Q: What is the target, and where does the antibody sit on it?

A: It is a bacterial RelE/ParE family toxin from a type II toxin-antitoxin system. The site covers a helical face, the neighboring N-terminal strand and adjoining loops. All structures and binding effects here are computed, not measured, and may be mistaken.

Q: The target sequence is: MSYSLRIKGSAVKALRRIPKTDRVRLIEAIDRLAAEPAAGGVLKGEFQGLRRLRVGSYRIIYEVDQGELTILVVRIGHRKDVYR

The starting antibody Fv, numbered sequentially along each chain, is: VH: QVQLQQSDAELVKPGASVKISCKASGYSYTYYSIHWAKQKPEQGLEWIGYIHDTVDLLKYNEKFKGKATLTADKSSSTAYMQLNSLTSEDSAVYFCKRFHEDHWGQGTTLTVSS VL: DIQMTQSPASLSVSVGETVTITCRASENVGKFVAWYQQKQGKSPQLLVYAASKLADGVPSRFSGSGSGTQYSLKINSLQSEDFGSYYCQHFYSYPLTFGGGTRLEIK

Co-folded model of the target and the binder:
């Protein structure tokens, strides 16, 4: 059973500003999350309840809703900026 | 339920172009892409590429660059694949598919004959 | 590009037999492999995703396994409706290449 994917509007905007080559790699990683929702590590603190997937210098911050079988990508950005 | 409806079969002459459509309906979320595949008789499937309207991105299998052009109309939820400079090697069934679900279009048969 | 080498290209077997079809990826694809069944004249249908997870409604006589570069689809106790073509595909990175296919015929 695969998960449905959703991307928050602000994360879409961030993706569009990322160079095409990196954007392709990020989309590949997001697509794989539907088959492996737990691929990213669990986050703590103010990001508790979210997960982080590493893609080169970028991070994908996302939430898994097992009840709705949904993955919501919340943020995408460079590792130095995405947590701010 | 998501449904993909492809345009009808085409019979065309060599050198022509054709534009195959794939209309999606029953969307339940905002993230989707349409992928395209080619299947010749007695041969396997080849992935052509995808178009992702949400993030304004498309990617081609290198083999099909210059042969196929992928576009989408967001207002009608329809993706298109144009095939140019047709030869008999382009005669095949072409499928569209949503990546994250087992939803394939019914296939569009293209016959290129002299 | 990651190549998927599928074998055998064809098999002739009897109802009740057990079949194993394999795909070798040219690089590690991290279990991001799907298997499809295609009946003549029809669109492919998903059997297995994520290397080993059965799609909804697929009989338990089908199973997938593998990791890294080696993947298998096993069909226990073949039924008459299982004859047709089978394909693997990776979805690790673009392009999402397919295996060459396996035609499964009744003996």
């Amino acid at each position: 059973m695969s998960y449905s994917l959703r991307i928050k509007g602000s994360a879409v905007k961030a993706l569009r500003r990322i160079p095409k080559t990196d954007r392709v790699r990020l989309i590949e990683a997001i697509d794989r999350l539907a088959a492996e929702p737990a691929a990213g590590g669990v986050l703590k603190g103010e990001f508790q309840g979210l997960r982080r997937l590493r893609v080169g210098s970028y991070r994908i911050i996302y939430e898994v809703d097992q009840g709705e079988l949904t993955i919501l990508v919340v943020r995408i950005g460079h590792r130095k900026d995405v947590y701010r | 339920q998501v449904q993909l409806q492809q345009s009808d079969a085409e019979l065309v002459k060599p050198g022509a172009s054709v534009k195959i459509s794939c209309k999606a309906s029953g969307y339940s979320y905002t993230y989707y892409s349409i992928h395209w595949a080619k299947q010749k008789p007695e041969q396997g499937l080849e992935w052509i590429g995808y178009i992702h309207d949400t993030v304004d991105l498309l990617k081609y299998n290198e083999k099909f660059k210059g042969k196929a052009t992928l576009t989408a109309d967001k207002s009608s939820s329809t993706a298109y694949m144009q095939l140019n400079s047709l030869t008999s090697e382009d005669s095949a069934v072409y499928f569209c598919k949503r990546f994250h679900e087992d939803h394939w279009g019914q296939g569009t048969t293209l016959t290129v004959s002299s | 590009d990651i190549q998927m080498t599928q074998s055998p290209a064809s098999l002739s077997v009897s109802v009740g037999e057990t079949v194993t079809i394999t795909c070798r990826a040219s690089e590690n694809v991290g279990k991001f492999v799907a298997w499809y069944q295609q009946k003549q004249g029809k669109s492919p249908q998903l059997l297995v995703y994520a290397a080993s997870k059965l799609a909804d409604g697929v009989p338990s006589r089908f199973s997938g396994s593998g990791s890294g570069t080696q993947y298998s689809l096993k069909i226990n106790s073949l039924q008459s409706e299982d004859f047709g073509s089978y394909y693997c595909q990776h979805f690790y990175s673009y392009p999402l290449t397919f295996g060459g296919g396996t035609r499964l015929e009744i003996k």

What does heavy-chain Tyr31→Asn + Tyr50→Trp + Thr54→Ile do?

A: The calculation strongly disfavors it. At the start, heavy-chain Tyr31 in CDR-H1 lies against the target's hydrophobic Leu5, Ile7, Ile27 and Ile30 and hydrogen-bonds to its Asp31. In CDR-H2, Thr54 meets target Val12 and Arg16, while Tyr50 grazes target Ile27. The variant has no reliable pose, so its contacts are unknown. Losing the Tyr31 ring is a plausible cause, but the mutations cannot be separated.

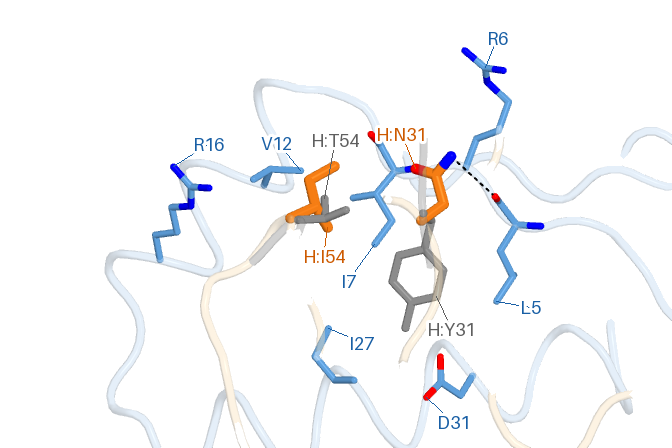
Heavy-chain Tyr31→Asn + Thr54→Ile near target Leu5, Ile7, Val12, Arg16, Ile27 and Asp31, with old side chains gray, new ones orange and target residues blue. The close-ups each come from a single predicted structure, whose polar contacts are dashed; the text follows the consensus of the predictions, so the two can differ.

Q: What about light-chain Tyr94→Ser, in CDR-L3?

A: That is a large predicted gain, and it becomes the incumbent. Tyrosine rested against target Glu28 and hydrogen-bonded to target Asp31. Serine gives those up, keeps the backbone hydrogen bond to Glu28 and adds one from its hydroxyl. Heavy-chain Tyr50 now also touches and hydrogen-bonds to Glu28. The smaller residue probably lets that carboxylate settle between hydroxyls from both chains.

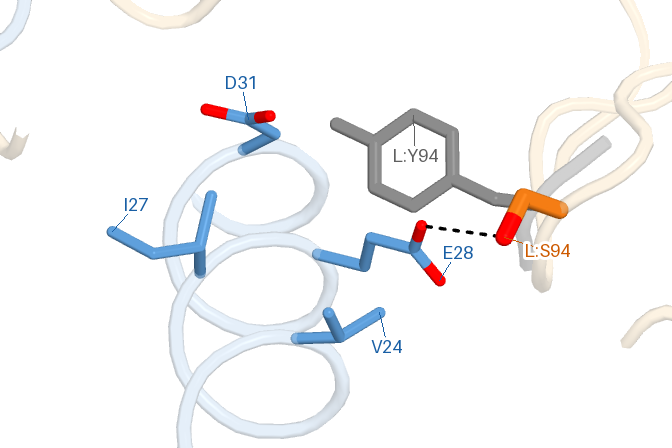
Light-chain Tyr94→Ser with target Val24, Ile27, Glu28 and Asp31.

Q: And heavy-chain Leu58→Pro + Lys59→Leu + His100→Ser?

A: This is expected to be a much weaker binder. Leu59 gains contact with target Val24, but Pro58 makes no lasting contact, and Ser100 in CDR-H3 loses histidine's hold on target Asp31 and Ala34. Heavy-chain Val55 also leaves target Ile27, and heavy-chain Asp56 loses its salt bridge to target Arg16. Proline may distort CDR-H2, though its role is not isolated.

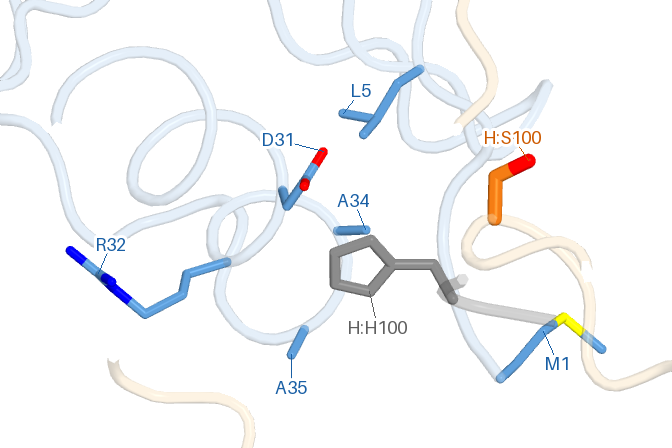
Heavy-chain His100→Ser with target Leu5, Asp31, Ala34 and Ala35.

Q: How does heavy-chain Thr30→Asn + Leu58→Glu + Glu101→Arg fare?

A: The predicted effect is positive, and all three mutations join the incumbent. These positions had little or no contact before. Asn30 now lies against target Ile7 and hydrogen-bonds to its backbone, Glu58 forms a salt bridge with target Lys20, and Arg101 hydrogen-bonds to the backbone of target Tyr3. Exposed backbone and a lysine are natural partners for such polar groups, but the credit belongs to the set.

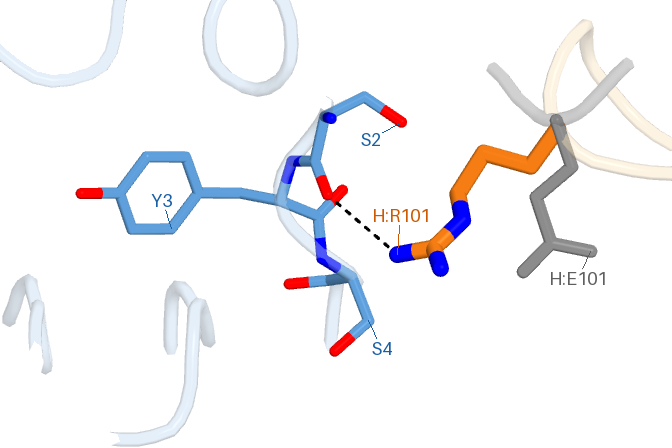
Heavy-chain Glu101→Arg with target Ser2, Tyr3 and Ser4.

Q: What happens with heavy-chain Tyr31→Ser plus light-chain Tyr49→His + Ser94→Phe?

A: A large predicted loss, with no dependable pose. The variant removes the heavy-chain ring from the hydrophobic patch, replaces a light-chain framework tyrosine lying against target Ser2 and Ala35, and removes the light-chain hydroxyl serving target Glu28. Any of these could matter.

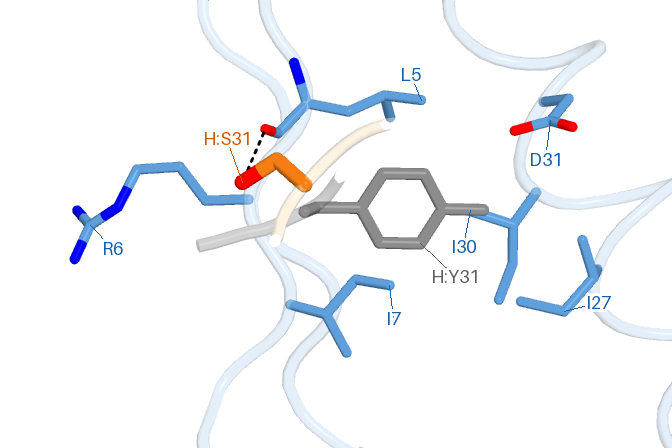
Heavy-chain Tyr31→Ser with target Leu5, Ile7, Ile27, Ile30 and Asp31.

Q: How about heavy-chain Tyr31→Trp + Tyr50→Glu plus light-chain Tyr49→Ile + Ser94→Thr?

A: It is heavily disfavored by the calculation. Heavy-chain Trp31 still reaches the target's isoleucines but loses target Leu5, Arg6 and tyrosine's hydrogen bonds. Heavy-chain Glu50 abandons target Glu28 and puts a negative charge near target Asp31, which is likely repulsive. Light-chain Ile49 retains only target Ala35. Light-chain Thr94 preserves serine's hydrogen bonding, so the trouble probably lies elsewhere.

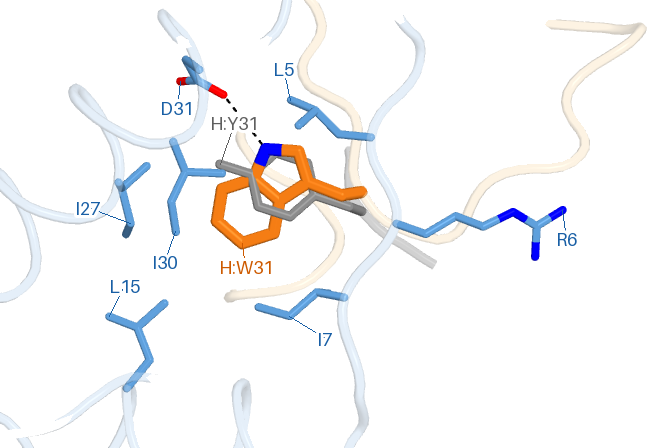
Heavy-chain Tyr31→Trp with target Leu5, Arg6, Ile7, Ile27, Ile30 and Asp31.

Q: What of heavy-chain Phe99→Pro + His100→Asp + Arg101→Asp plus light-chain Ser94→Ala?

A: The incumbent stays, as this is expected to be a weaker binder. In CDR-H3, Pro99 loses phenylalanine's contact with target Asp31, Asp100 only brushes the target's N-terminal segment, and Asp101 cannot donate arginine's hydrogen bond to target Tyr3. Light-chain Ala94 holds target Glu28 through its backbone alone, and heavy-chain Tyr50 no longer rests against that glutamate.

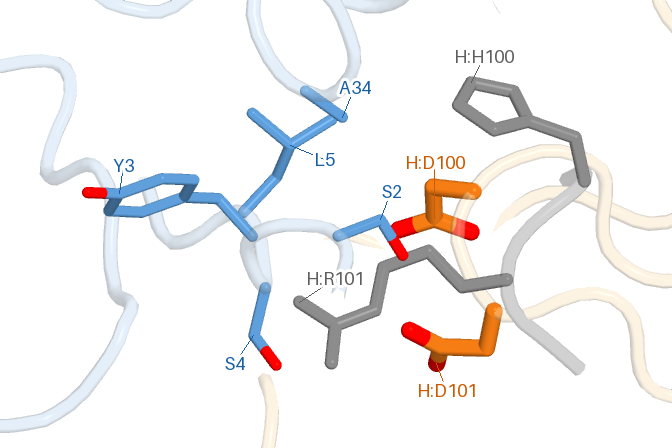
Heavy-chain His100→Asp + Arg101→Asp with target Ser2, Tyr3, Leu5 and Ala34, the old binder overlaid on the new pose.

Q: And heavy-chain Leu57→Asn plus light-chain Lys53→Gly + Asp56→Ser?

A: The predicted effect is strongly negative. Heavy-chain Leu57 spanned target Lys20, Arg23, Val24 and Ile27. Asparagine adds a hydrogen bond to Arg23 but lets go of Lys20 and Val24, perhaps because it suits that partly hydrocarbon surface poorly. In CDR-L2, Gly53 loses the hydrogen bond to target Ala35, and Ser56 loses a faint touch on target Met1. Heavy-chain Tyr31 also loses its hydrogen bond to target Asp31.

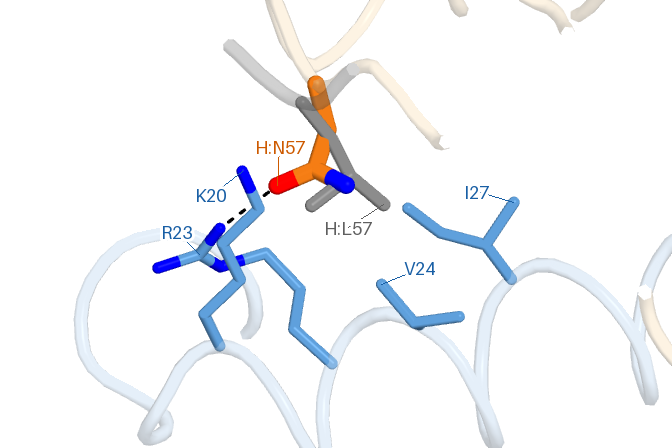
Heavy-chain Leu57→Asn with target Lys20, Arg23, Val24 and Ile27.

Q: What does light-chain Leu96→Tyr do?

A: Predicted binding is about the same, so it is not kept. Leucine had no stable target contact, whereas tyrosine reaches target Glu28 from CDR-L3. That glutamate already has hydrogen-bond partners, and further contact apparently adds little.

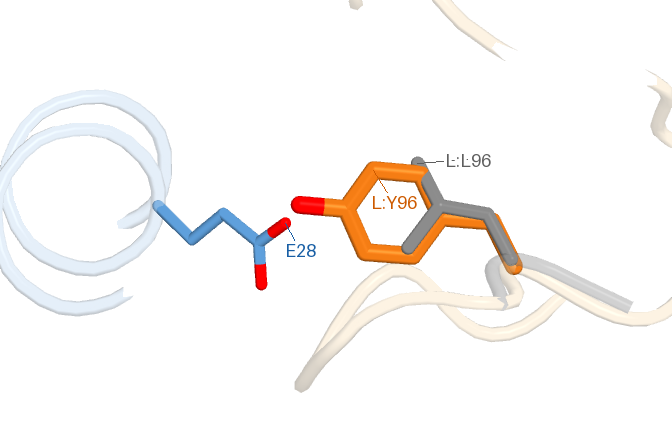
Light-chain Leu96→Tyr with target Glu28.

Q: How does heavy-chain Tyr50→Asn + Val55→His plus light-chain Tyr49→Leu compare?

A: It brings a large predicted loss. Heavy-chain Asn50 no longer reaches target Glu28, and heavy-chain His55 loses valine's contacts with target Leu15, Arg23 and Ile27. The CDR-H2 salt bridges to target Arg16 and Lys20 disappear too. Light-chain Leu49 keeps tyrosine's contacts, and CDR-H3 gains hydrogen bonds to target Ser2 and Ser4, so the likely problem is CDR-H2 pulling away.

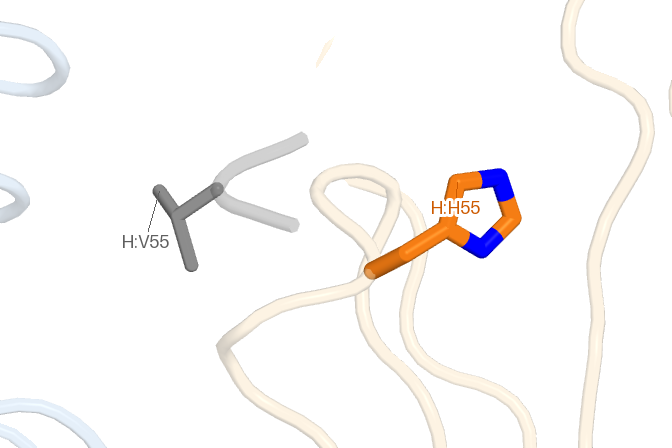
Heavy-chain Val55→His, with the old binder overlaid on the new pose and no target residue near enough to draw.

Q: What about heavy-chain Tyr29→Trp + Leu57→Ile plus light-chain Ser94→Gly?

A: The calculation disfavors it. Heavy-chain Trp29 loses tyrosine's contacts with target Ser4 and Arg6, and heavy-chain Ile57, branched differently from leucine, misses target Ile27. Light-chain Gly94 has no hydroxyl for target Glu28, and heavy-chain Tyr50 loosens there, as it does in the Ala94 variant. That recurrence suggests the hydroxyl helps organize this spot, though neither variant isolates it.

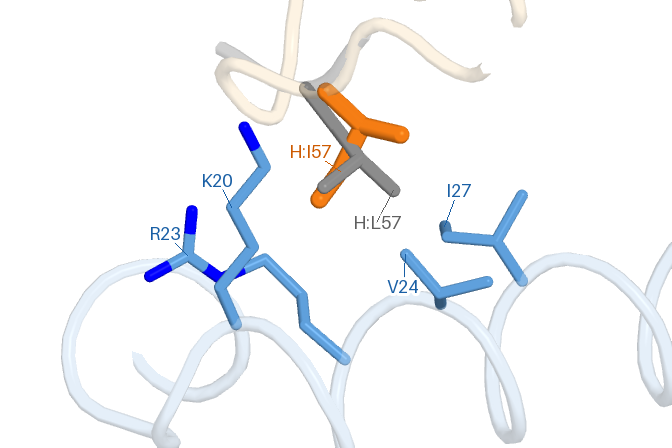
Heavy-chain Leu57→Ile with target Lys20, Arg23, Val24 and Ile27.

Q: And heavy-chain Tyr31→Leu + Val55→Pro + Glu58→Asp plus light-chain Tyr49→Trp?

A: A far weaker binder is expected. Heavy-chain Leu31 keeps only target Ile7, suggesting that hydrophobicity alone cannot replace tyrosine's reach and hydroxyl. Heavy-chain Pro55 merely skims valine's former partners, and its neighbors Thr54 and Asp56 lose their bonds to target Arg16. Heavy-chain Asp58 preserves the salt bridge to target Lys20, while light-chain Trp49 loses target Ser2.

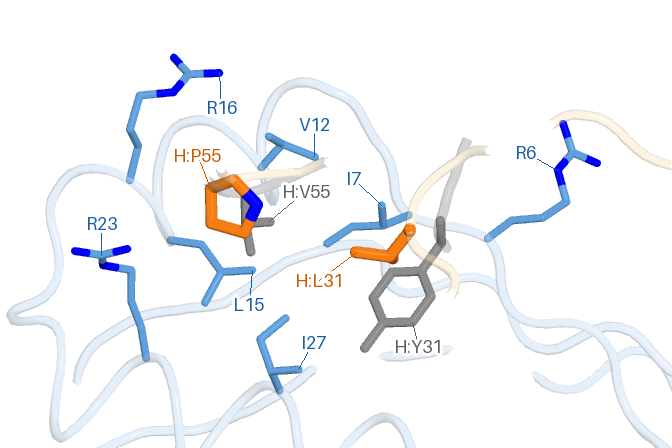
Heavy-chain Tyr31→Leu + Val55→Pro with target Ile7, Leu15, Arg16, Arg23 and Ile27.

Q: What comes of heavy-chain Tyr32→Asn + His52→Phe plus light-chain Phe32→Tyr + Tyr92→Trp?

A: It is favored by the calculation, and all four mutations enter the incumbent. The contacts explain little, since each position keeps its partners. Heavy-chain Asn32 remains off the target, heavy-chain Phe52 meets target Ile27, light-chain Tyr32 covers target Arg32, Ala35 and Glu36, and light-chain Trp92 lies along target Arg32. Light-chain Lys53 gains a salt bridge to target Glu36, while heavy-chain Asp56 loses its bridge to target Arg16. A less polar ring beside isoleucine, or a broader one beside arginine, might help.

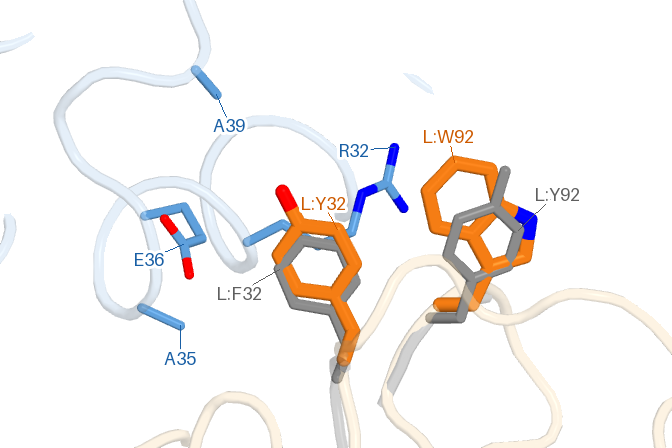
Light-chain Phe32→Tyr + Tyr92→Trp with target Arg32, Ala35, Glu36 and Ala39.

Q: What does heavy-chain Asp56→Gln do?

A: The predicted effect is neutral, and aspartate stays. Glutamine keeps the backbone hydrogen bond to target Arg23 and adds contact with target Arg16. With the salt bridge already absent, the negative charge seems dispensable here.

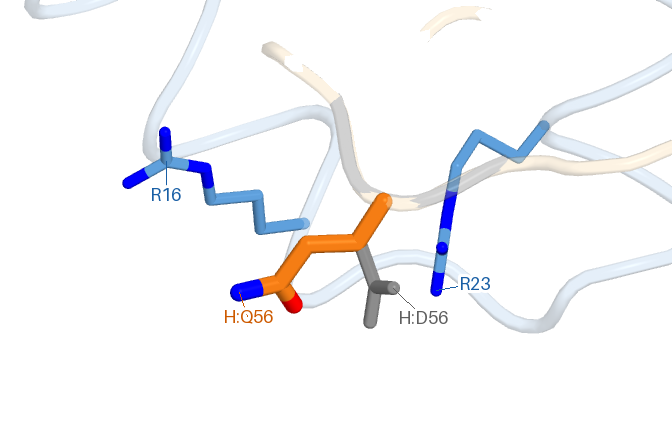
Heavy-chain Asp56→Gln with target Arg16 and Arg23.

Q: And heavy-chain Tyr29→Arg?

A: The calculation finds little difference, so tyrosine remains. Its ring lay against target Arg6, whereas arginine finds no lasting partner. This CDR-H1 contact evidently contributes little.

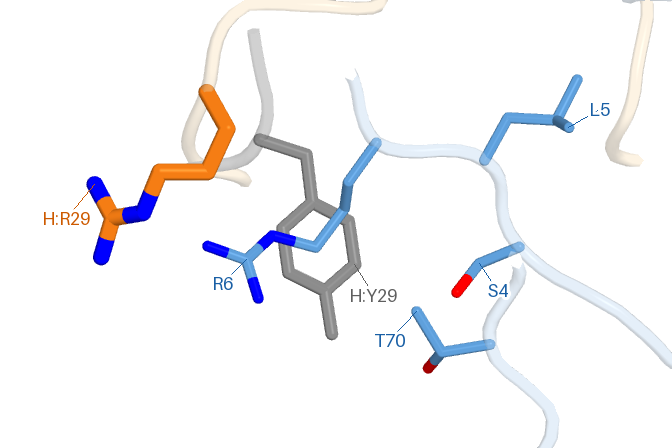
Heavy-chain Tyr29→Arg with target Ser4, Leu5 and Arg6.

Q: How about light-chain Lys53→Asp?

A: There is no clear predicted gain or loss, and lysine is retained. Aspartate loses the salt bridge to target Glu36 and the hydrogen bond to the backbone of target Ala35. Light-chain Tyr49 also loses hydrogen bonds to the target's N-terminus. Light-chain Tyr32 now hydrogen-bonds to Glu36 and light-chain Ala50 meets Ala35, which may compensate. The lysine's salt bridge is thus an unlikely explanation for the earlier gain.

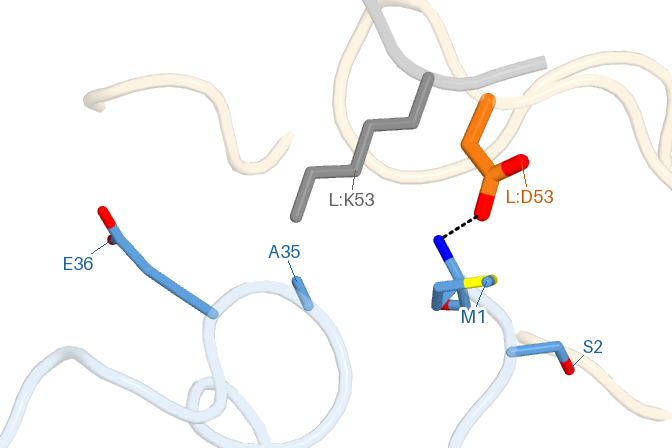
Light-chain Lys53→Asp with target Met1, Ser2, Ala35 and Glu36.

Q: Which design is best overall?

A: The one carrying heavy-chain Thr30→Asn + Tyr32→Asn + His52→Phe + Leu58→Glu + Glu101→Arg and light-chain Phe32→Tyr + Tyr92→Trp + Tyr94→Ser. It is expected to be a much stronger binder than the start, and its modelled interface is confident.

Its sequence is: VH: QVQLQQSDAELVKPGASVKISCKASGYSYNYNSIHWAKQKPEQGLEWIGYIFDTVDLEKYNEKFKGKATLTADKSSSTAYMQLNSLTSEDSAVYFCKRFHRDHWGQGTTLTVSS VL: DIQMTQSPASLSVSVGETVTITCRASENVGKYVAWYQQKQGKSPQLLVYAASKLADGVPSRFSGSGSGTQYSLKINSLQSEDFGSYYCQHFWSSPLTFGGGTRLEIK

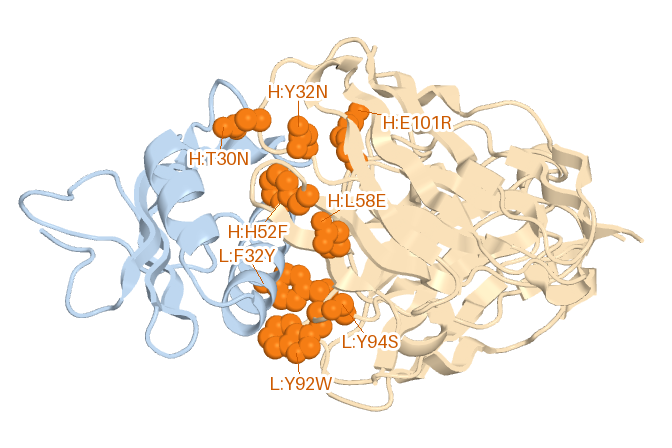
The whole final complex, with the target pale blue, the binder pale orange and side chains that differ from the start as orange spheres.

Q: What does this target want from a binder?

A: The predictions most clearly favor a small hydroxyl side chain at light-chain 94, sharing target Glu28 with heavy-chain Tyr50. They also favor tyrosine at heavy-chain 31, with its ring on the hydrophobic patch and its hydroxyl toward target Asp31. Every variant replacing it fares far worse in the calculation, though always alongside other mutations.

With the same caveat, they favor hydrophobic heavy-chain Phe52, Val55 and Leu57 around target Ile27, and aromatic light-chain 32, 49 and 92 across the region of target Arg32 and Ala35. At the edges, heavy-chain Asn30 suits the backbone of target Ile7, and heavy-chain Glu58 suits target Lys20. Heavy-chain 29 and 56 and light-chain 53 and 96 tolerate the single mutations tried.

The predictions argue against a bulky ring at light-chain 94, a negative charge near target Asp31, and prolines or polar replacements that loosen the hydrophobic contacts of CDR-H2.